# Substitutions in a nanobody against a bacterial DUF1653 domain-containing protein

Target, a bacterial DUF1653 domain-containing protein: MTTPKPKNQELKTPGRYRHYKGSDYDVYEVATHSEDESSLVVYRPCYGEKALWVRPLSMFEEEVLVEGKSVPRFAYIGEIPNDEKMI

Starting nanobody (both chains numbered sequentially, with no antibody scheme): QWQLVESGGGLVQAGGSLRLSCTASGFTGEIVLSGWYRQTAGNEREWVAFINLRGRTLYADSVKGRFTISRDNAKNTVYLQMNSLKPEDTAVYYCATLVLEGVRVTQYWGQGTPVTVSS

Structure prediction before any mutation:
């Protein structure tokens, strides 16, 4: 079993992330679910309606197999552009 | 229930300073990101600064070195210290937050506080 990662230590926020299928997402923070104390990533897609979503931190940070190669499901690609800093 | 109350706006001479405050009340969730935006008549709101839960701060290029965002968690208050003000900083300033309550993320906006910088 891997040691649980410390909350927020590896995830750069605010930041832009690329899903392994190519779509981009803006991540604002990792927050605590008030009812079960789990960690939730607060984010929005850079496409479509750009609605705010949450996702368990573990599912956000997991790696996936793509053509036999383990890659991050979401990879940091940089800061959110100034003219796209939405709230 | 949730309220964001802004204060500290007003009229100031170019080169002067103002401190804006944004106090959250009715708090039942976790504030994950706070920010300041500004708007002039006929234009879209322009991002000014963010501060996130971990205290990381980000600034628009036009205000870097002049404005400082900060937070007092005991008072649920976010500040914008505005120094070396220019007429171009004239706008209505809005405080905004992202709040996580359970699994629901909601954005909240203040009413706006006008700032006028005279030349």
């Amino acid at each position: 079993m891997t040691t649980p990662k410390p909350k927020n230590q590896e995830l750069k926020t605010p930041g832009r992330y690329r899903h392994y299928k190519g779509s981009d997402y803006d991540v604002y923070e990792v927050a605590t679910h008030s009812e079960d104390e789990s960690s939730l990533v607060v984010y929005r897609p850079c496409y479509g309606e750009k609605a705010l979503w949450v996702r368990p931190l573990s599912m956000f940070e997991e790696e996936v197999l793509v053509e036999g190669k383990s890659v991050p499901r979401f990879a940091y690609i940089g800061e959110i552009p100034n003219d796209e800093k939405m709230i | 229930q949730w309220q964001l109350v802004e204060s500290g706006g007003g009229l100031v001479q170019a080169g002067g300073s103002l401190r804006l405050s944004c106090t959250a009340s009715g708090f039942t969730g976790e504030i994950v990101l706070s920010g300041w935006y500004r708007q002039t008549a006929g234009n879209e709101r322009e991002w000014v600064a963010f501060i996130n839960l971990r205290g990381r701060t980000l600034y628009a290029d036009s205000v870097k070195g002049r404005f400082t965002i900060s937070r007092d968690n005991a008072k649920n208050t976010v500040y914008l210290q505005m120094n070396s003000l220019k007429p171009e900083d004239t706008a209505v300033y809005y405080c905004a937050t992202l709040v996580l309550e359970g699994v629901r993320v909601t954005q909240y906006w203040g009413q706006g506080t006008p700032v006028t910088v005279s030349s």

All structures and outcomes here came from computational prediction, not measurement, and real binding may differ.

## CDR2 and CDR3

Step 1 made the substitutions Arg54→Thr in CDR2 and Gly102→Tyr in CDR3, and the variant was far inferior to the starting design by the score. Binder Arg54 had formed a salt bridge with target Glu29 and hydrogen bonds to target Leu11, Thr13 and Glu29, while the backbone of Gly102 had bonded to target Ser34. The variant could not be placed reliably on the target. Threonine lacks arginine's reach and charge, and tyrosine restricts a backbone more than glycine, so either may have been responsible. The starting design remained the parent.

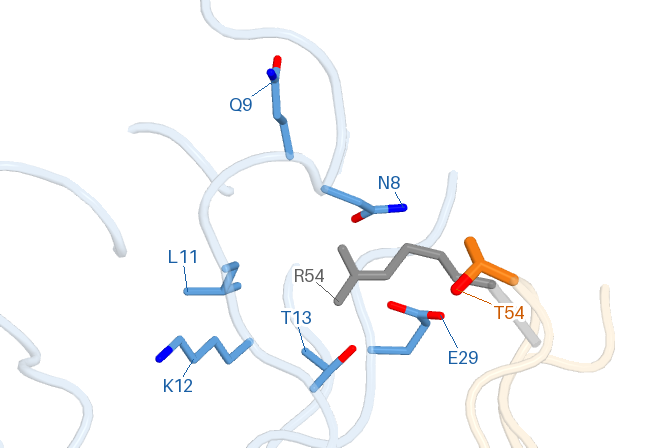
Arg54→Thr, with the variant laid onto the parent's pose, showing the old side chain in gray, the new one in orange and target residues, including Leu11, Thr13 and Glu29, in blue. Throughout, dashed lines are the polar contacts of just the one model drawn; the text goes by what most predictions agree on, which may be fewer bonds.

Step 2 combined Leu58→Glu in CDR2 with Leu98→Ile in CDR3, giving a better predicted binder. Glu58 still lay against target Pro14 and added a salt bridge to target Lys85, while Ile98 kept leucine's contacts with target Tyr28, Leu52 and Ile87. Elsewhere, binder Phe50 reached target Tyr28 and binder Val105 reached target Trp53 and Val54, although binder Glu30 and Asn52 lost hydrogen bonds. The new charge pair was a plausible contributor, but its effect was not isolated. Both substitutions were carried forward.

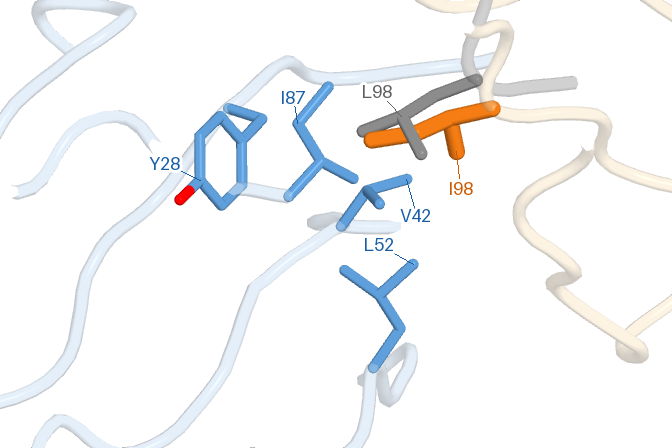
Leu98→Ile among target Tyr28, Val42, Leu52 and Ile87.

## The hydrophobic surface around target Tyr28, Leu52 and Ile87

In step 3, Gln107→Pro in CDR3 was predicted to bind better than the parent. Glutamine had hydrogen-bonded to target Arg44 and the backbone of target Ile87. Proline gave up both bonds, stayed against Ile87 and gained contact with target Leu52. Nonpolar packing, perhaps helped by a stiffer loop, seemed to be worth more here than polar bonds that must compete with water. Pro107 joined the parent.

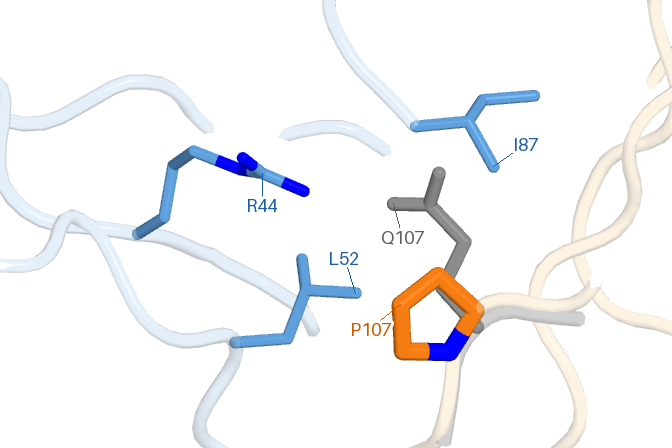
Gln107→Pro beside target Arg44, Leu52 and Ile87.

Step 4 tried Ile98→Leu and Arg104→Ser, both in CDR3, and produced a poorer predicted binder. Leu98 touched target Ile87 but no longer Tyr28 or Leu52, and binder Val103 lost target His33. New contacts from binder Arg45 and Val105 apparently did not compensate. Position 104 had no consistent target contact with either side chain, which pointed toward the reduced packing at 98, though an indirect effect of removing the charge remained possible. Neither substitution was kept.

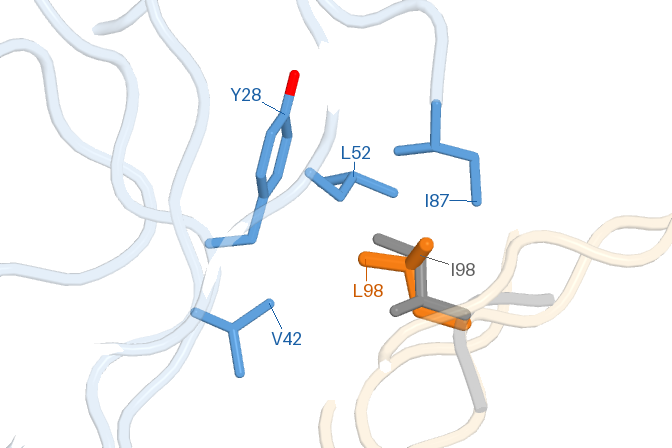
Ile98→Leu with target Tyr28, Val42, Leu52 and Ile87.

Step 5, Leu33→Met in CDR1, was inferior by the score. Methionine kept the contact with target Tyr28 but exchanged target Ile87 for Pro14, and the backbone of binder Leu53 gained a hydrogen bond to target Glu29. The compact, branched leucine may have fitted between Tyr28 and Ile87 better than a longer, more flexible chain. Leu33 stayed.

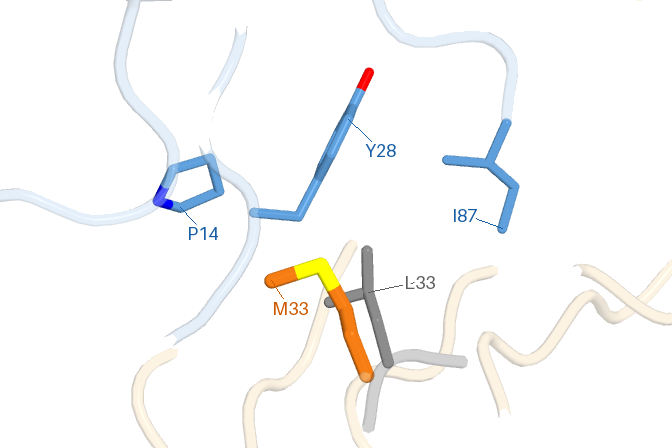
Leu33→Met near target Pro14, Tyr28 and Ile87.

## The target's strands and C-terminal tail

With Leu53→Ala in CDR2 and Glu101→Asp in CDR3, step 6 was superior to the parent by the score. Leu53 had rested on target Glu29 and Ala31, whereas alanine only grazed Glu29. Neither acid at 101 held a steady contact. Elsewhere, binder Arg45 gained target Met86 and binder Ile98 gained target Val42. Removing a bulky nonpolar group beside a charged residue may have let the nanobody settle differently, but the local contacts did not explain the gain. Both substitutions entered the parent.

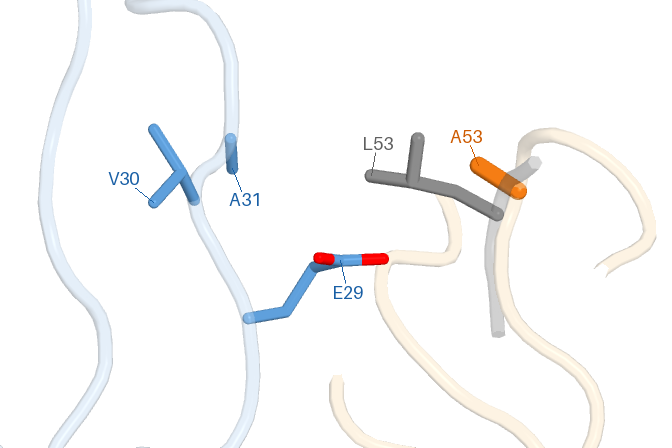
Leu53→Ala facing target Glu29, Val30 and Ala31.

Step 7 paired Ile98→Leu with Pro107→Glu and was predicted to bind far worse. Glu107 formed a salt bridge with target Arg44 but lost proline's contact with target Leu52, and Leu98 did not reach target Val42. The binder's framework residues Tyr37, Arg45 and Trp109 all lost target Met86. As in step 3, a polar link to Arg44 seemed a poor exchange for proline's packing, although position 98 may have shared the cost. The pair was dropped.

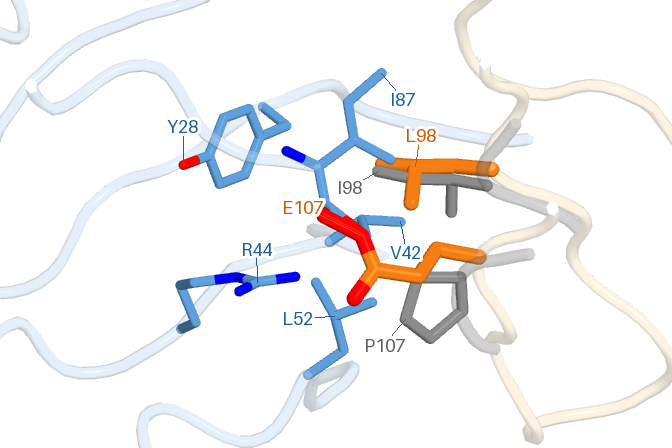
Ile98→Leu and Pro107→Glu with target Tyr28, Val42, Arg44, Leu52 and Ile87.

Step 8 introduced Val32→His in CDR1 and Leu100→Met in CDR3, yielding a much poorer predicted binder. His32 kept valine's packing against target Glu29 and Ala31 and added a hydrogen bond to Glu29. The backbones of binder Leu33 and Ala53 also bonded to that glutamate, while binder Asn52 lost its own bond to it. Met100 lay on target Ala31 instead of Leu40. The lost contacts, or the cost of burying histidine, may have outweighed the new bonds. The parent was unchanged.

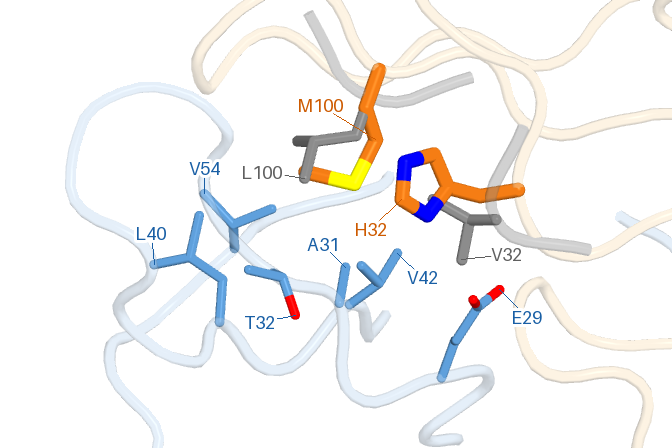
Val32→His and Leu100→Met near target Glu29, Ala31 and Leu40.

In step 9, Glu58→Leu and Pro107→Met left the design far inferior by the score. Leu58 still touched target Pro14 but could not pair with target Lys85, and Met107 retained target Ile87 without Leu52. Binder Phe50, Ile98 and Trp109 also lost packing. Interactions acquired in steps 2 and 3 thus disappeared together, so their shares could not be separated. Neither substitution was retained.

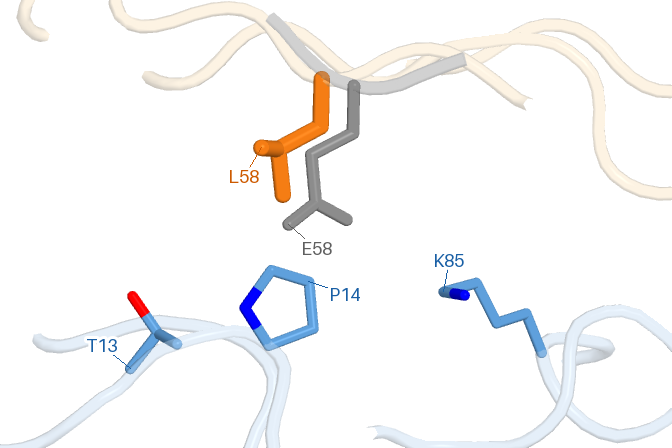
Glu58→Leu beside target Thr13, Pro14 and Lys85.

Step 10 placed Asn52→His and Glu58→Tyr in CDR2, and predicted binding was far worse. His52 kept a hydrogen bond to target Glu29 and added one to the backbone of target Tyr28, while Tyr58 bonded to the backbone of target Thr13. However, the salt bridge to target Lys85 vanished, as did framework packing on target Met86. The larger rings may have gained their contacts at the expense of the hold on the target's tail. Both were discarded.

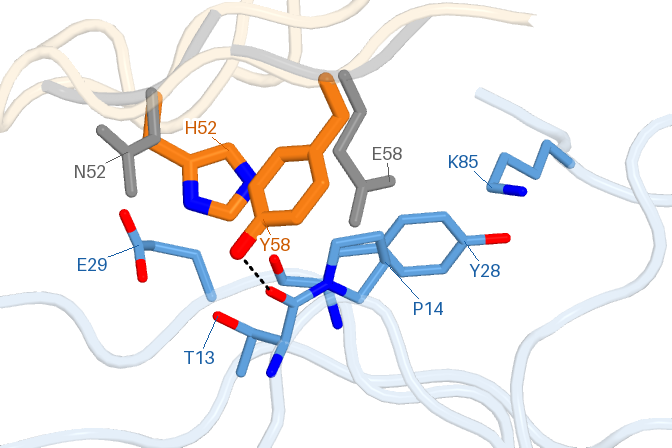
Asn52→His and Glu58→Tyr with target Thr13, Pro14, Tyr28, Glu29 and Lys85.

## CDR3 along target Leu40, Val42 and Val54

Step 11, Thr97→Met with Leu100→His, gave a much poorer predicted binder. Position 97 only brushed target Ile87 before and after. Leu100 had packed against target Leu40, whereas histidine made just glancing contact with target His33, Leu40 and Val54. A polar ring probably suited this nonpolar spot less well, although Met97 could have disturbed the nanobody's own structure. The parent was retained.

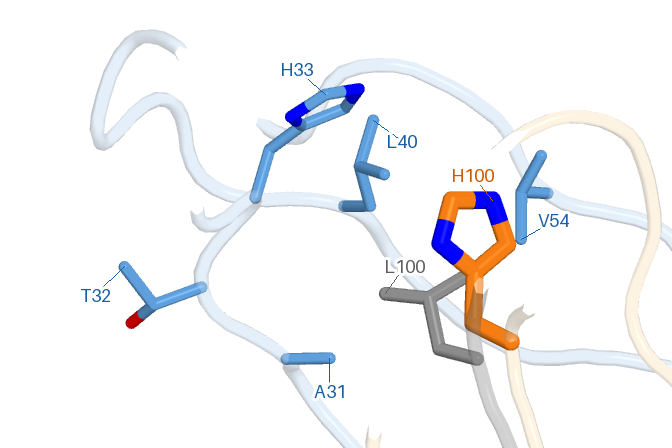
Leu100→His near target His33, Leu40 and Val54.

Step 12 made Ile98→Met and Val105→Ile, and the result was superior by the score. Met98 kept target Tyr28, Leu52 and Ile87 but released Val42, which Ile105 picked up while holding target Leu52, Trp53 and Val54. Binder Leu33 gained target Ile87, though some contacts with target Met86 and Pro14 were lost. Together, the two side chains may have filled this hydrophobic surface more snugly. Both were carried forward.

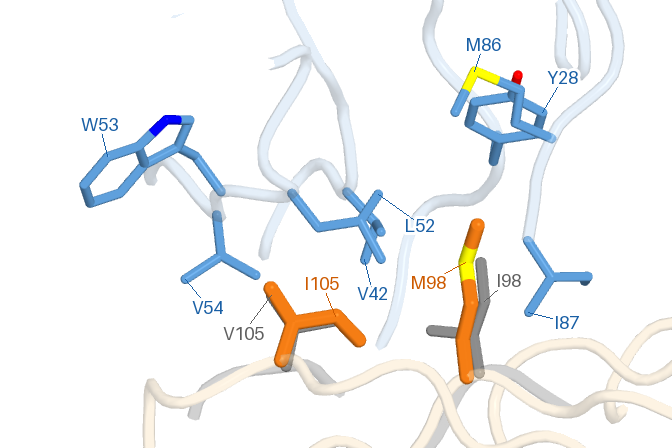
Ile98→Met and Val105→Ile against target Tyr28, Val42, Leu52, Trp53, Val54 and Ile87.

## Around target Thr13, Glu29 and Ile87

In step 13, Asn52→Lys in CDR2 and Ala96→Leu in CDR3 were predicted to make binding far worse. Asn52 had hydrogen-bonded to target Glu29, and Ala96 had sat against target Ile87. No dependable pose emerged for the variant. Lysine might in principle pair with Glu29, but both replacements were larger, and crowding at either site was a possible cause. Neither was adopted.

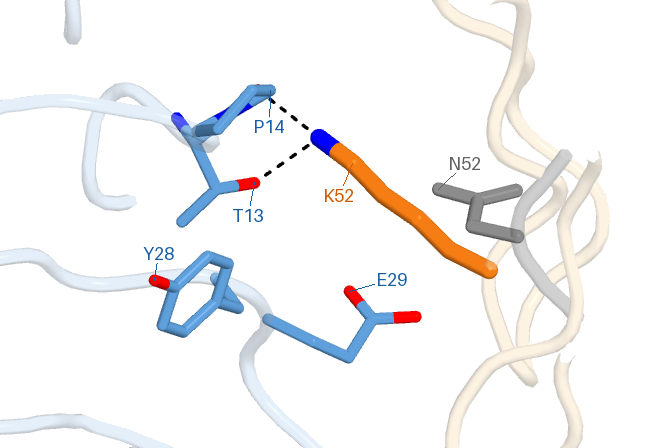
Asn52→Lys with target Thr13, Pro14, Tyr28 and Glu29.

Step 14 combined Arg56→Phe in CDR2 with Thr97→Ser in CDR3 and was far inferior by the score. Arginine's hydrogen bond to the backbone of target Thr13 gave way to phenylalanine packing on target Pro14. Position 97 remained in marginal contact with target Ile87. Losing the bond or the charge may have mattered, but these modest changes did not fully account for so large a drop. The parent stood.

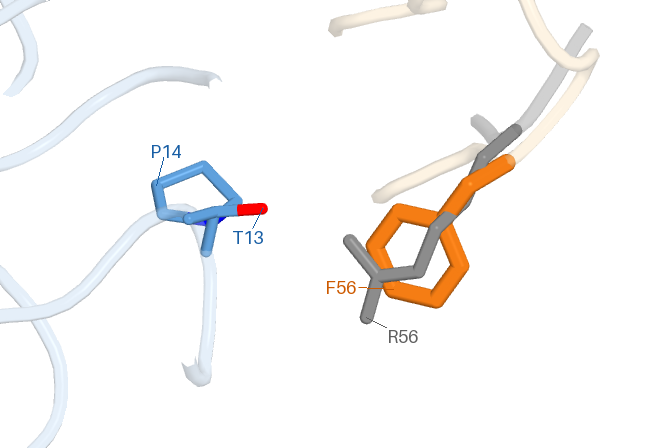
Arg56→Phe beside target Thr13 and Pro14.

Step 15 tried Met98→Gly and Leu100→Tyr in CDR3, which made a far poorer predicted binder. Its position on the target was too uncertain for contacts to be read. Glycine removed the side chain that had spanned target Tyr28, Leu52 and Ile87, probably leaving a gap, and tyrosine may have been too bulky for the site at target Leu40. The pair was set aside.

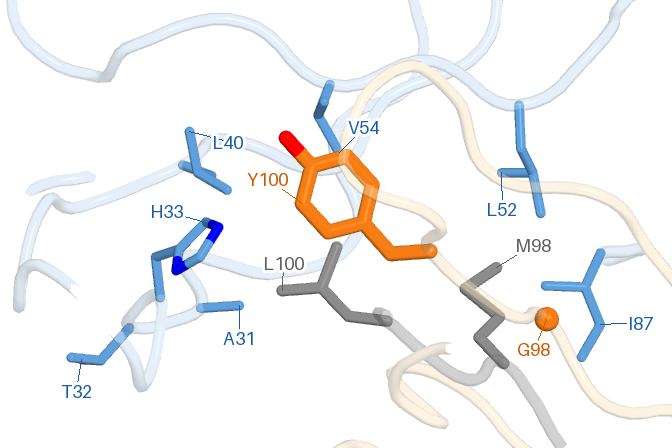
Leu100→Tyr and Met98→Gly with target His33, Leu40, Leu52, Val54 and Ile87.

With Asn52→Lys and Glu58→Ile in CDR2, step 16 was predicted to bind far worse. No reliable complex was obtained. Isoleucine could not preserve the salt bridge to target Lys85, and lysine may have been too long to reproduce asparagine's bond to target Glu29. Neither substitution was kept.

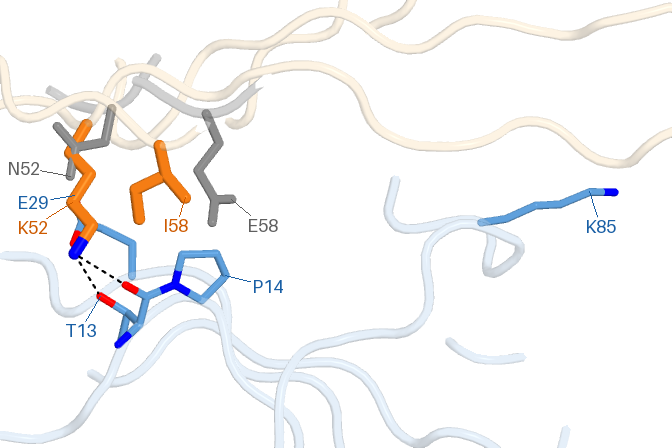
Asn52→Lys and Glu58→Ile near target Thr13, Pro14, Glu29 and Lys85.

## The whole interface

The best design was the parent from step 12, a far better predicted binder than the starting nanobody. It carried Leu53→Ala, Leu58→Glu, Leu98→Met, Glu101→Asp, Val105→Ile and Gln107→Pro.

Final sequence: QWQLVESGGGLVQAGGSLRLSCTASGFTGEIVLSGWYRQTAGNEREWVAFINARGRTEYADSVKGRFTISRDNAKNTVYLQMNSLKPEDTAVYYCATMVLDGVRITPYWGQGTPVTVSS

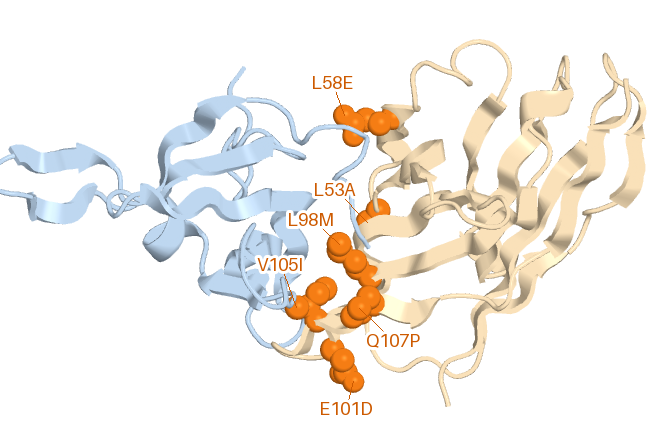
The final complex, with the target in pale blue, the binder in pale orange and side chains that differ from the start as orange spheres.

The predictions favored a nonpolar enclosure for the target's terminal Ile87, built from binder Leu33, Tyr37, Phe50, Ala96, Met98, Pro107 and Trp109. In the confidently modelled final complex, Tyr37 also hydrogen-bonded to the tail's backbone, and binder Trp47 lay against target Asn82 and Lys85. Binder Leu100 and Ile105 extended the aliphatic packing over target Leu40, Val42 and Leu52 to Val54. Beside this surface, the favored polar residues were a short hydrogen-bonding Asn52 for target Glu29, Arg56 for the backbone of target Thr13, and an acidic Glu58 for target Lys85.

Only the preferences for proline over glutamine at 107 and leucine over methionine at 33 were isolated. The paired substitutions suggested keeping a substantial hydrophobic side chain at binder position 98, and showed that a small one sufficed at 53. They argued against enlarging 52 or 96, replacing Leu100, or removing the charge at 56 or 58. The predictions also repeatedly disfavored designs that gained a hydrogen bond or salt bridge while giving up hydrophobic packing on the target's strands or tail.